Minibinder edits at the folate-pathway pyrophosphokinase of Hallella

A tryptophan sits in a helix of the target, close to two histidines in a loop, and together they give the site an aromatic, partly polar pocket. Beside it runs an exposed strand edge, mostly greasy, where a binder can add a strand of its own. The target is 2-amino-4-hydroxy-6-hydroxymethyldihydropteridine pyrophosphokinase from Hallella, an enzyme of folate synthesis. Everything below is computed: a structure prediction model supplies the poses and judges each edit, and no assay has tested any of them.

Target sequence: MKESHSVILCLGSNADQEANIQQAQQLLRNEYASIDFTPSIWTEPVGVVSPPYLNCLATMSIKDSFSCLHDKTKAIERLMHSSREERKDNIVRIDIDILSFDHKHYHEDDWNRDYVKQLIEVLPAPLHLI
Starting binder sequence: MSESLKKYAEKNGTLTIPKEEFRNLSSSDKREIIQRVYPWAKLIAEARGGKLTPKAIRVAEETLEELKKSDKEVAEEFLKLLNSLN

Structure prediction before any mutation:
Amino acid sequence: MKESHSVILCLGSNADQEANIQQAQQLLRNEYASIDFTPSIWTEPVGVVSPPYLNCLATMSIKDSFSCLHDKTKAIERLMHSSREERKDNIVRIDIDILSFDHKHYHEDDWNRDYVKQLIEVLPAPLHLI
Amino acid sequence: MSESLKKYAEKNGTLTIPKEEFRNLSSSDKREIIQRVYPWAKLIAEARGGKLTPKAIRVAEETLEELKKSDKEVAEEFLKLLNSLN
Repeated sequence: MKESHSVILCLGSNADQEANIQQAQQLLRNEYASIDFTPSIWTEPVGVVSPPYLNCLATMSIKDSFSCLHDKTKAIERLMHSSREERKDNIVRIDIDILSFDHKHYHEDDWNRDYVKQLIEVLPAPLHLI
Repeated sequence: MSESLKKYAEKNGTLTIPKEEFRNLSSSDKREIIQRVYPWAKLIAEARGGKLTPKAIRVAEETLEELKKSDKEVAEEFLKLLNSLN
């Protein structure tokens, strides 16, 4: 039996934000039944001029490898038409980053952002004793 | 995740376990549980400058209490992990 991997994703959008986040969430649910999302929060861009972002985190337990997961997140970004040309204009329809895989951190700059810290605090607890 | 723990898993991955049944879990299953609880608590502490939320404190304290009642060795392992947060 393949070992499961603990994953945290960060989703972000600064264009048609609610619709694009909802579409990305649905596409991810189609791929990963165990996925759960935090509430979304609005954030201001740092260091660039752009529309505001809408962000959430996702947590899940999956059997895909890191590279398989990475490829699937990039396929979703392409399906949603998030292009390099729009990013030159600071427009991001959807960005899906792997922040943590098996408790190893990626995108360390993002871990320092206030909104990531806020969303970490509301992740579901792993244990509930009753 | 071991087969004995799967029956407690909610759809979001939370293990919901009656306290008496938790006490009766094997040491191996208890160790798997603390290796899920500790990383979650660590993430919260890192996000808050080393401080846990009231919910994370409650979960950690309840887990430690039930371990102390049923498996002192695993309780000591969990306490050591929790103490490493600061």

The tryptophan is the target's Trp111, and the histidines are His103 and His105. The strand edge runs from Leu127 to Ile130, just after a loop that ends in Pro126. The starting design is an 86-residue minibinder. Its first strand, Leu15 to Pro18, pairs backbone to backbone with that edge, and its third helix lies across the pocket, with Leu43 against Trp111 and Arg48 in a salt bridge with Glu121. Each round makes one edit to the incumbent, the best design so far, which at first is the starting design.

Round 1 tries L43Y, in the middle of the binder's helix 3. This edit within the binding region of the binder is predicted to favor binding to the target, and it becomes the incumbent. Leu43 packs on the target's Trp111. Tyr43 instead hydrogen-bonds to Ser6 and packs on Ile8, His103 and Leu123. A likely reason is that tyrosine offers both an aromatic ring and a hydroxyl to a pocket that is part greasy, part polar.

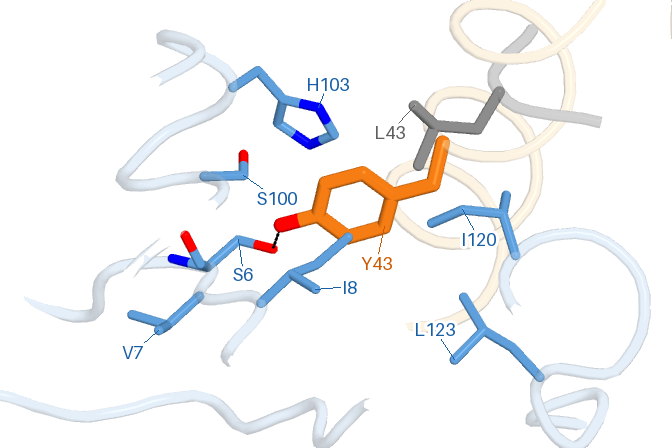
Close-up of L43Y, with the old side chain in gray, the new one in orange and target residues, including Ser6, Ile8, His103 and Leu123, in blue. These views use one predicted model apiece and draw its polar contacts as dashes; only those that persist from model to model count as bonds in the text.

Round 2 tries I44K, the next residue along helix 3. As a result of I44K, affinity toward the target is predicted to be lost, so the incumbent stays. Ile44 makes only light contact with the target's Ile120. Lys44 reaches Glu121, packing on it and hydrogen-bonding to its backbone, but the binder's Arg48 and Thr53 give up their packing on the same residue. The new contact perhaps comes at the expense of those neighbors.

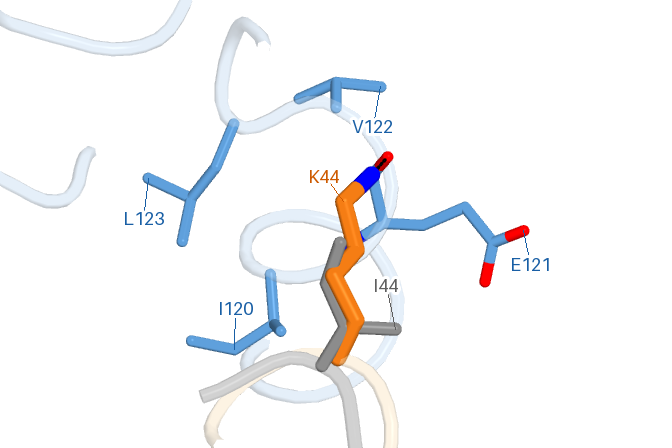
Close-up of I44K beside the target's Ile120, Glu121, Val122 and Leu123.

Round 3 tries I17H, in the binder's strand 1. The likely effect of I17H is that binding gets much weaker, and the incumbent stays. Ile17 packs on the target's Leu127 while its backbone pairs with His128 and Ile130. With His17 the model settles on no reliable placement, so there are no new contacts to read. Histidine is more polar than isoleucine, which probably suits the greasy Leu127 less well.

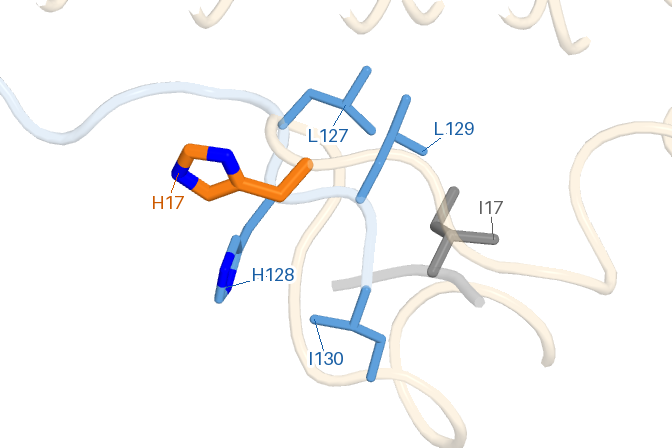
Close-up of I17H, the variant laid onto the earlier design's pose, near the target's Leu127, His128, Leu129 and Ile130.

Round 4 tries G13D, in the loop before strand 1. Record for G13D. Predicted outcome: no change in affinity, and the incumbent stays. Gly13 lies lightly near the target's Asp36 and Pro126, and Asp13 touches Ser34 and Pro126 just as lightly. Around it, Asn12 gains a hydrogen bond to Asp36, while Thr14 loses its packing on Leu127 and Glu46 its packing on His103. These shifts may roughly cancel.

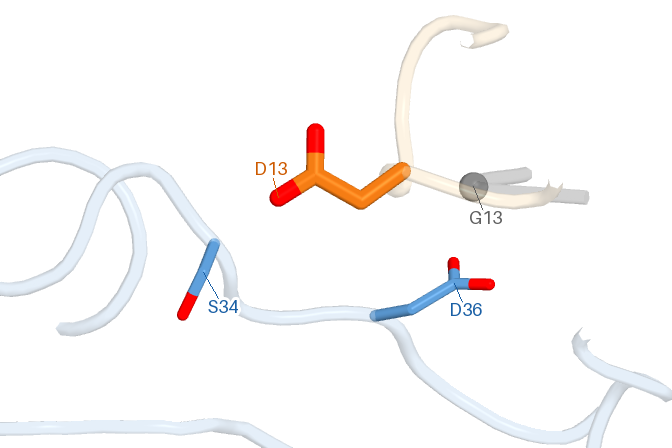
Close-up of G13D near the target's Ser34 and Asp36.

Round 5 tries E46I, in helix 3. Carrying E46I, the binder forms a predicted interaction with the target that is far weaker than that of the incumbent, which stays. Glu46 hydrogen-bonds to both His103 and His105 of the target and packs on them. Ile46 keeps only packing on His105, and Tyr43 also loses its hydrogen bond to Ser6. The simplest inference is that an isoleucine side chain cannot replace hydrogen bonds to two histidines.

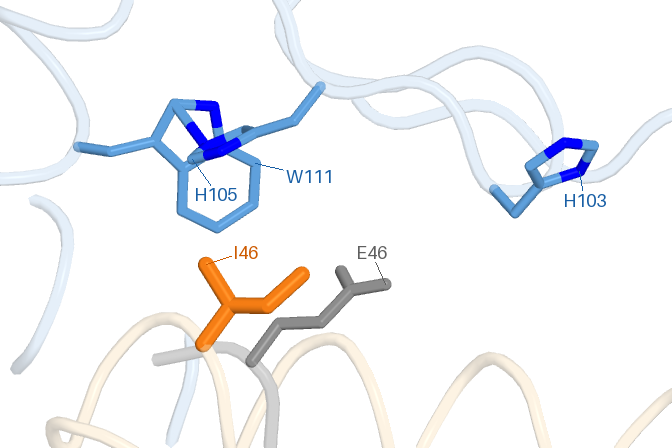
Close-up of E46I beside the target's His103, His105 and Trp111.

Round 6 tries T53V, in the loop after helix 3. T53V is predicted to be a loss for binding, and the incumbent stays. Thr53 packs on the target's Glu121, whereas Val53 holds no lasting contact with the target. The two side chains are close in size, so the missing hydroxyl, which suits a charged neighbor, may be what matters.

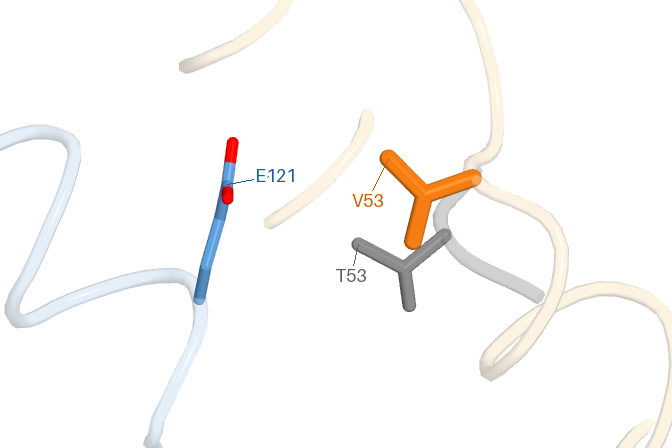
Close-up of T53V beside the target's Glu121.

Round 7 tries Y43S, at the helix 3 position edited in round 1. Y43S within the binding region of the binder is predicted to disfavor binding to the target, and the incumbent stays. Tyr43 hydrogen-bonds to the target's Ser6 and packs on Ile8, His103 and Leu123. Ser43 only grazes Ile8, His103 and Ile120, and Glu46 loses its hydrogen bond to His103 as well. Serine keeps a hydroxyl but has no ring, and is probably too small to fill the space.

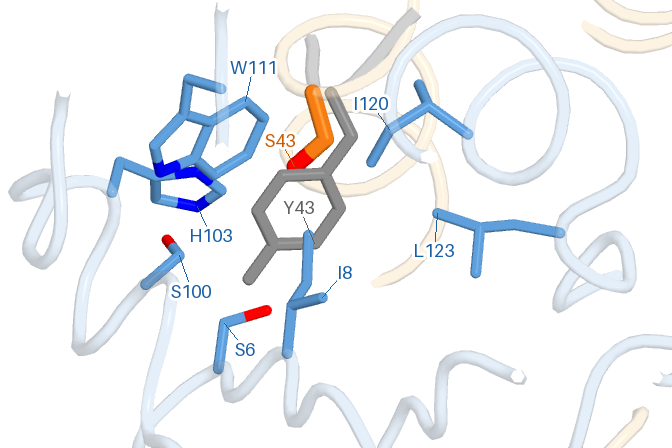
Close-up of Y43S among the target's Ser6, Ile8, His103, Trp111 and Leu123.

Round 8 tries E62Q, in the binder's helix 4. As a result of E62Q, affinity toward the target is predicted to be neither gained nor lost, and the incumbent stays. Glu62 sits at the rim, in slight contact with the target's Leu129, and Gln62 does the same. The edit removes a charge but hardly alters size, and with so little contact at stake a flat result is unsurprising.

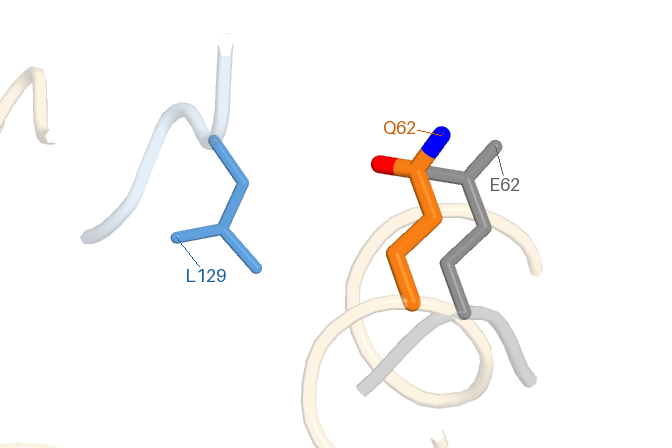
Close-up of E62Q near the target's Leu129.

Round 9 tries T14M, in the loop leading into strand 1. The likely effect of T14M is that binding gets stronger, and the edit joins L43Y in the incumbent. Thr14 hydrogen-bonds to the backbone of the target's Ala125 and packs on Leu127. Met14 gives up that hydrogen bond and packs on Pro126, Leu127 and His128. Elsewhere Trp40 gains a hydrogen bond to the backbone of Pro124, while Glu46 loses its contacts with His103. Methionine's longer, greasier side chain plausibly covers more of this surface.

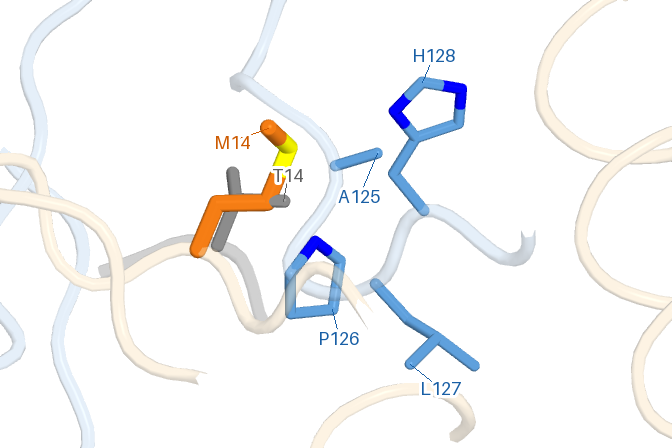
Close-up of T14M, the old binder laid onto the new pose, beside the target's Ala125, Pro126, Leu127 and His128.

Round 10 tries M14I, at the same loop position. Record for M14I. Predicted outcome: loss of affinity, so the incumbent stays. Met14 packs on the target's Pro126, Leu127 and His128. Ile14 keeps Pro126 and His128 but not Leu127. Isoleucine is also greasy, but it is shorter, which may be why it covers less.

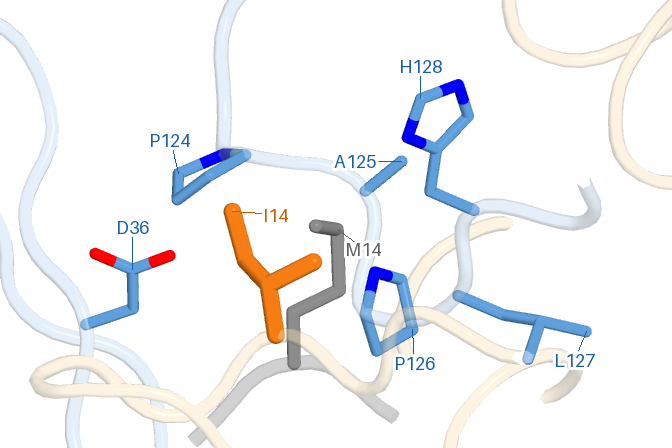
Close-up of M14I near the target's Pro126, Leu127 and His128.

Round 11 tries I17H in strand 1 once more, now with Met14 and Tyr43 in place. Carrying I17H, the binder forms a predicted interaction with the target that is far weaker than that of the incumbent, which stays. Ile17 still packs on the target's Leu127 and pairs through its backbone with His128 and Ile130, and His17 once again has no placement the model trusts. The same mismatch between a polar ring and a greasy neighbor could apply here.

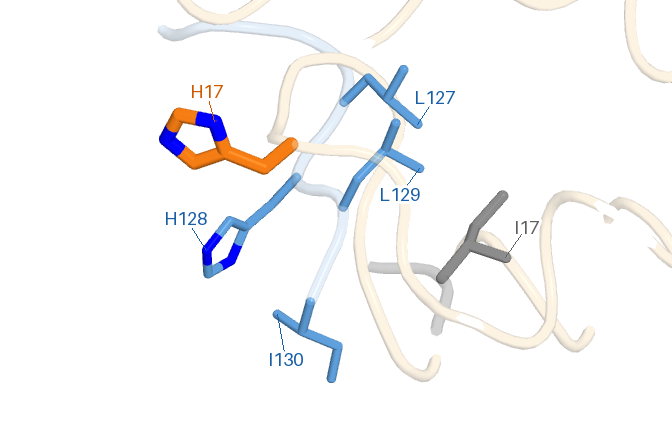
Close-up of I17H, the variant laid onto the earlier design's pose, near the target's Leu127, His128, Leu129 and Ile130.

Round 12 tries I44Y, in helix 3. I44Y is predicted to be a large loss for binding, and the incumbent stays. Ile44 lies lightly against the target's Ile120 and Glu121. For Tyr44 the model gives no dependable pose, so its contacts cannot be compared. Tyrosine is much bulkier than isoleucine, and the space here may be too tight for it.

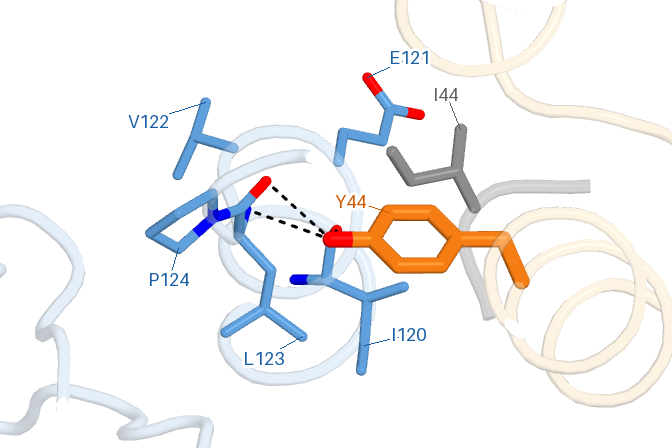
Close-up of I44Y near the target's Ile120, Glu121 and Leu123.

Round 13 tries F22I, in the binder's helix 2. F22I within the binding region of the binder is predicted to have a neutral influence on binding to the target, and the incumbent stays. Phe22 packs on the target's Leu129, and so does Ile22. Pro39 gains a backbone hydrogen bond to His103, while Ile33 loses its packing on Leu127. Either greasy side chain seems to serve against a leucine.

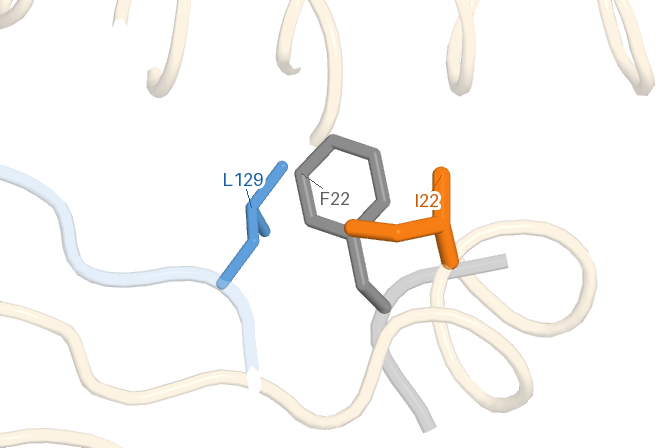
Close-up of F22I beside the target's Leu129.

Round 14 tries Y43V, in helix 3. As a result of Y43V, much affinity toward the target is predicted to be lost, and the incumbent stays. In this incumbent Tyr43 hydrogen-bonds to the target's Ser100 and packs on it and on Ile8, His103, Trp111 and Leu123. Val43 packs only on Ile8, Trp111 and Ile120. Valine has neither ring nor hydroxyl, and both absences probably count.

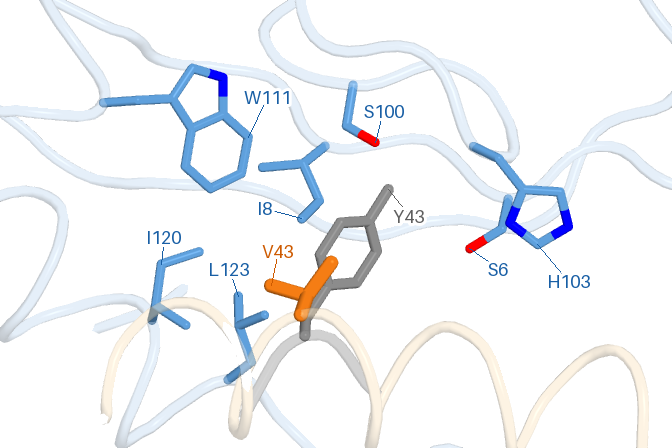
Close-up of Y43V among the target's Ile8, Ser100, His103, Trp111 and Leu123.

Round 15 tries T53K, in the loop after helix 3. The likely effect of T53K is that binding gets much weaker, and the incumbent stays. Thr53 has only slight contact with the target's Glu121, while Lys53 hydrogen-bonds to that residue's backbone. On paper that is an added contact beside an opposite charge, so the contacts do not explain the drop.

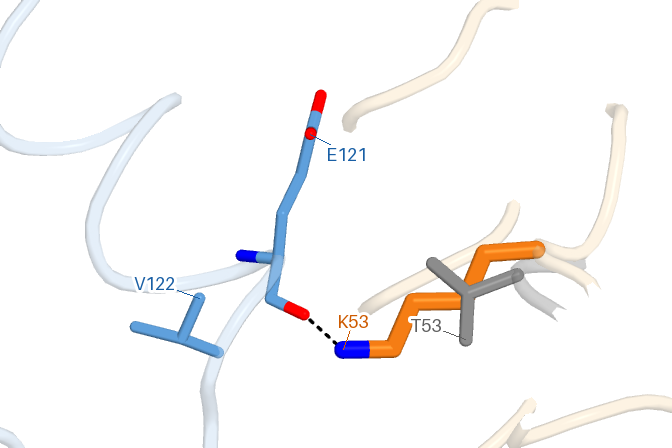
Close-up of T53K beside the target's Glu121 and Val122.

Round 16 tries Y43F, in helix 3. Record for Y43F. Predicted outcome: large loss of affinity, and the incumbent stays. Tyr43 holds its hydrogen bond to the target's Ser100 and packs on His103, Trp111 and Leu123 as well as Ile8. Phe43 keeps Ile8 but otherwise packs on Ser6, Val7 and Thr59. Phenylalanine differs only by the missing hydroxyl, which suggests that this group helps to hold the ring in place.

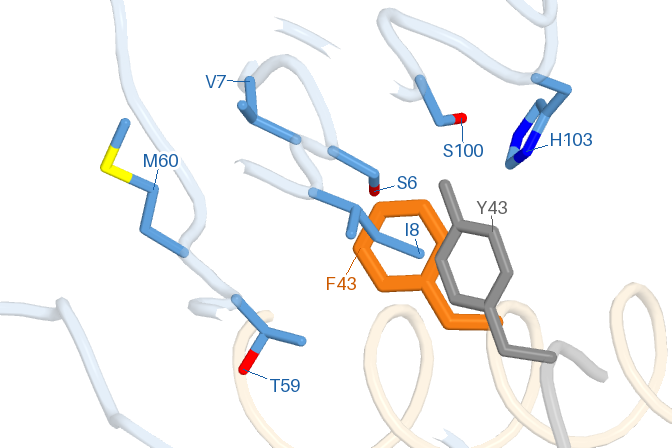
Close-up of Y43F among the target's Ser6, Val7, Ile8, Thr59, Ser100 and His103.

Round 17 tries R48N, toward the end of helix 3. Carrying R48N, the binder forms a predicted interaction with the target that is far weaker than that of the incumbent, which stays. Arg48 packs on the target's Glu121 and forms a salt bridge with it. Asn48 barely reaches that residue. Asparagine is shorter and uncharged, so the loss of the charge pairing is the likely cause.

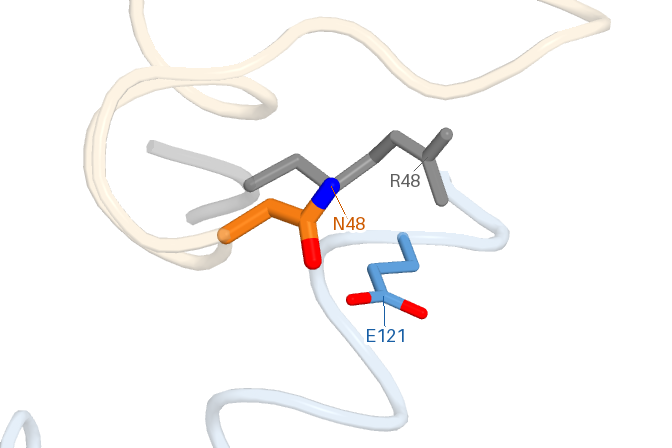
Close-up of R48N beside the target's Glu121.

The overall best is the incumbent carrying L43Y/T14M, predicted to bind far better than the starting design. Each edit is predicted to help when added on its own, L43Y first and T14M on top of it.

Best binder sequence: MSESLKKYAEKNGMLTIPKEEFRNLSSSDKREIIQRVYPWAKYIAEARGGKLTPKAIRVAEETLEELKKSDKEVAEEFLKLLNSLN

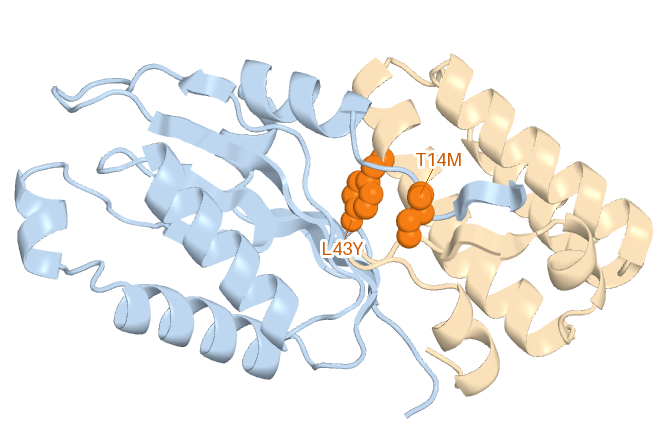
The whole final complex, target in pale blue and binder in pale orange, with the side chains that differ from the start, Tyr43 and Met14, as orange spheres.

What this target wants, as far as the predictions go, is a greasy strand beside a helix that carries a few well-placed polar groups. At binder position 43, facing Ile8, Ser100, His103 and Trp111, they favor tyrosine, with its ring and hydroxyl together; leucine, serine, valine and phenylalanine each lack one or both, and all fare worse. At position 14, over Pro126 to His128, they favor a long, flexible, greasy side chain: methionine does better than threonine or isoleucine. At position 17, against Leu127, isoleucine should stay, since histidine fails in two backgrounds.

Charge matters at two places on helix 3. Position 46 needs a side chain that can hydrogen-bond to His103 and His105, as glutamate does and isoleucine cannot. Position 48 needs a positive charge for Glu121, and arginine supplies it where asparagine does not. An added positive charge nearby is no bonus, though: lysine at 44 or 53 touches Glu121 and is still predicted to weaken binding. Position 44 is best left as isoleucine, with tyrosine also disfavored, and position 53 as threonine, although the reason there is unclear.

Positions 13, 22 and 62 tolerate the single edit tried at each, so they look like places to adjust other properties at little predicted cost. Trp40, Leu15 and Lys19 also make contacts in the final model, but no round edits them, so their importance remains untested even by prediction.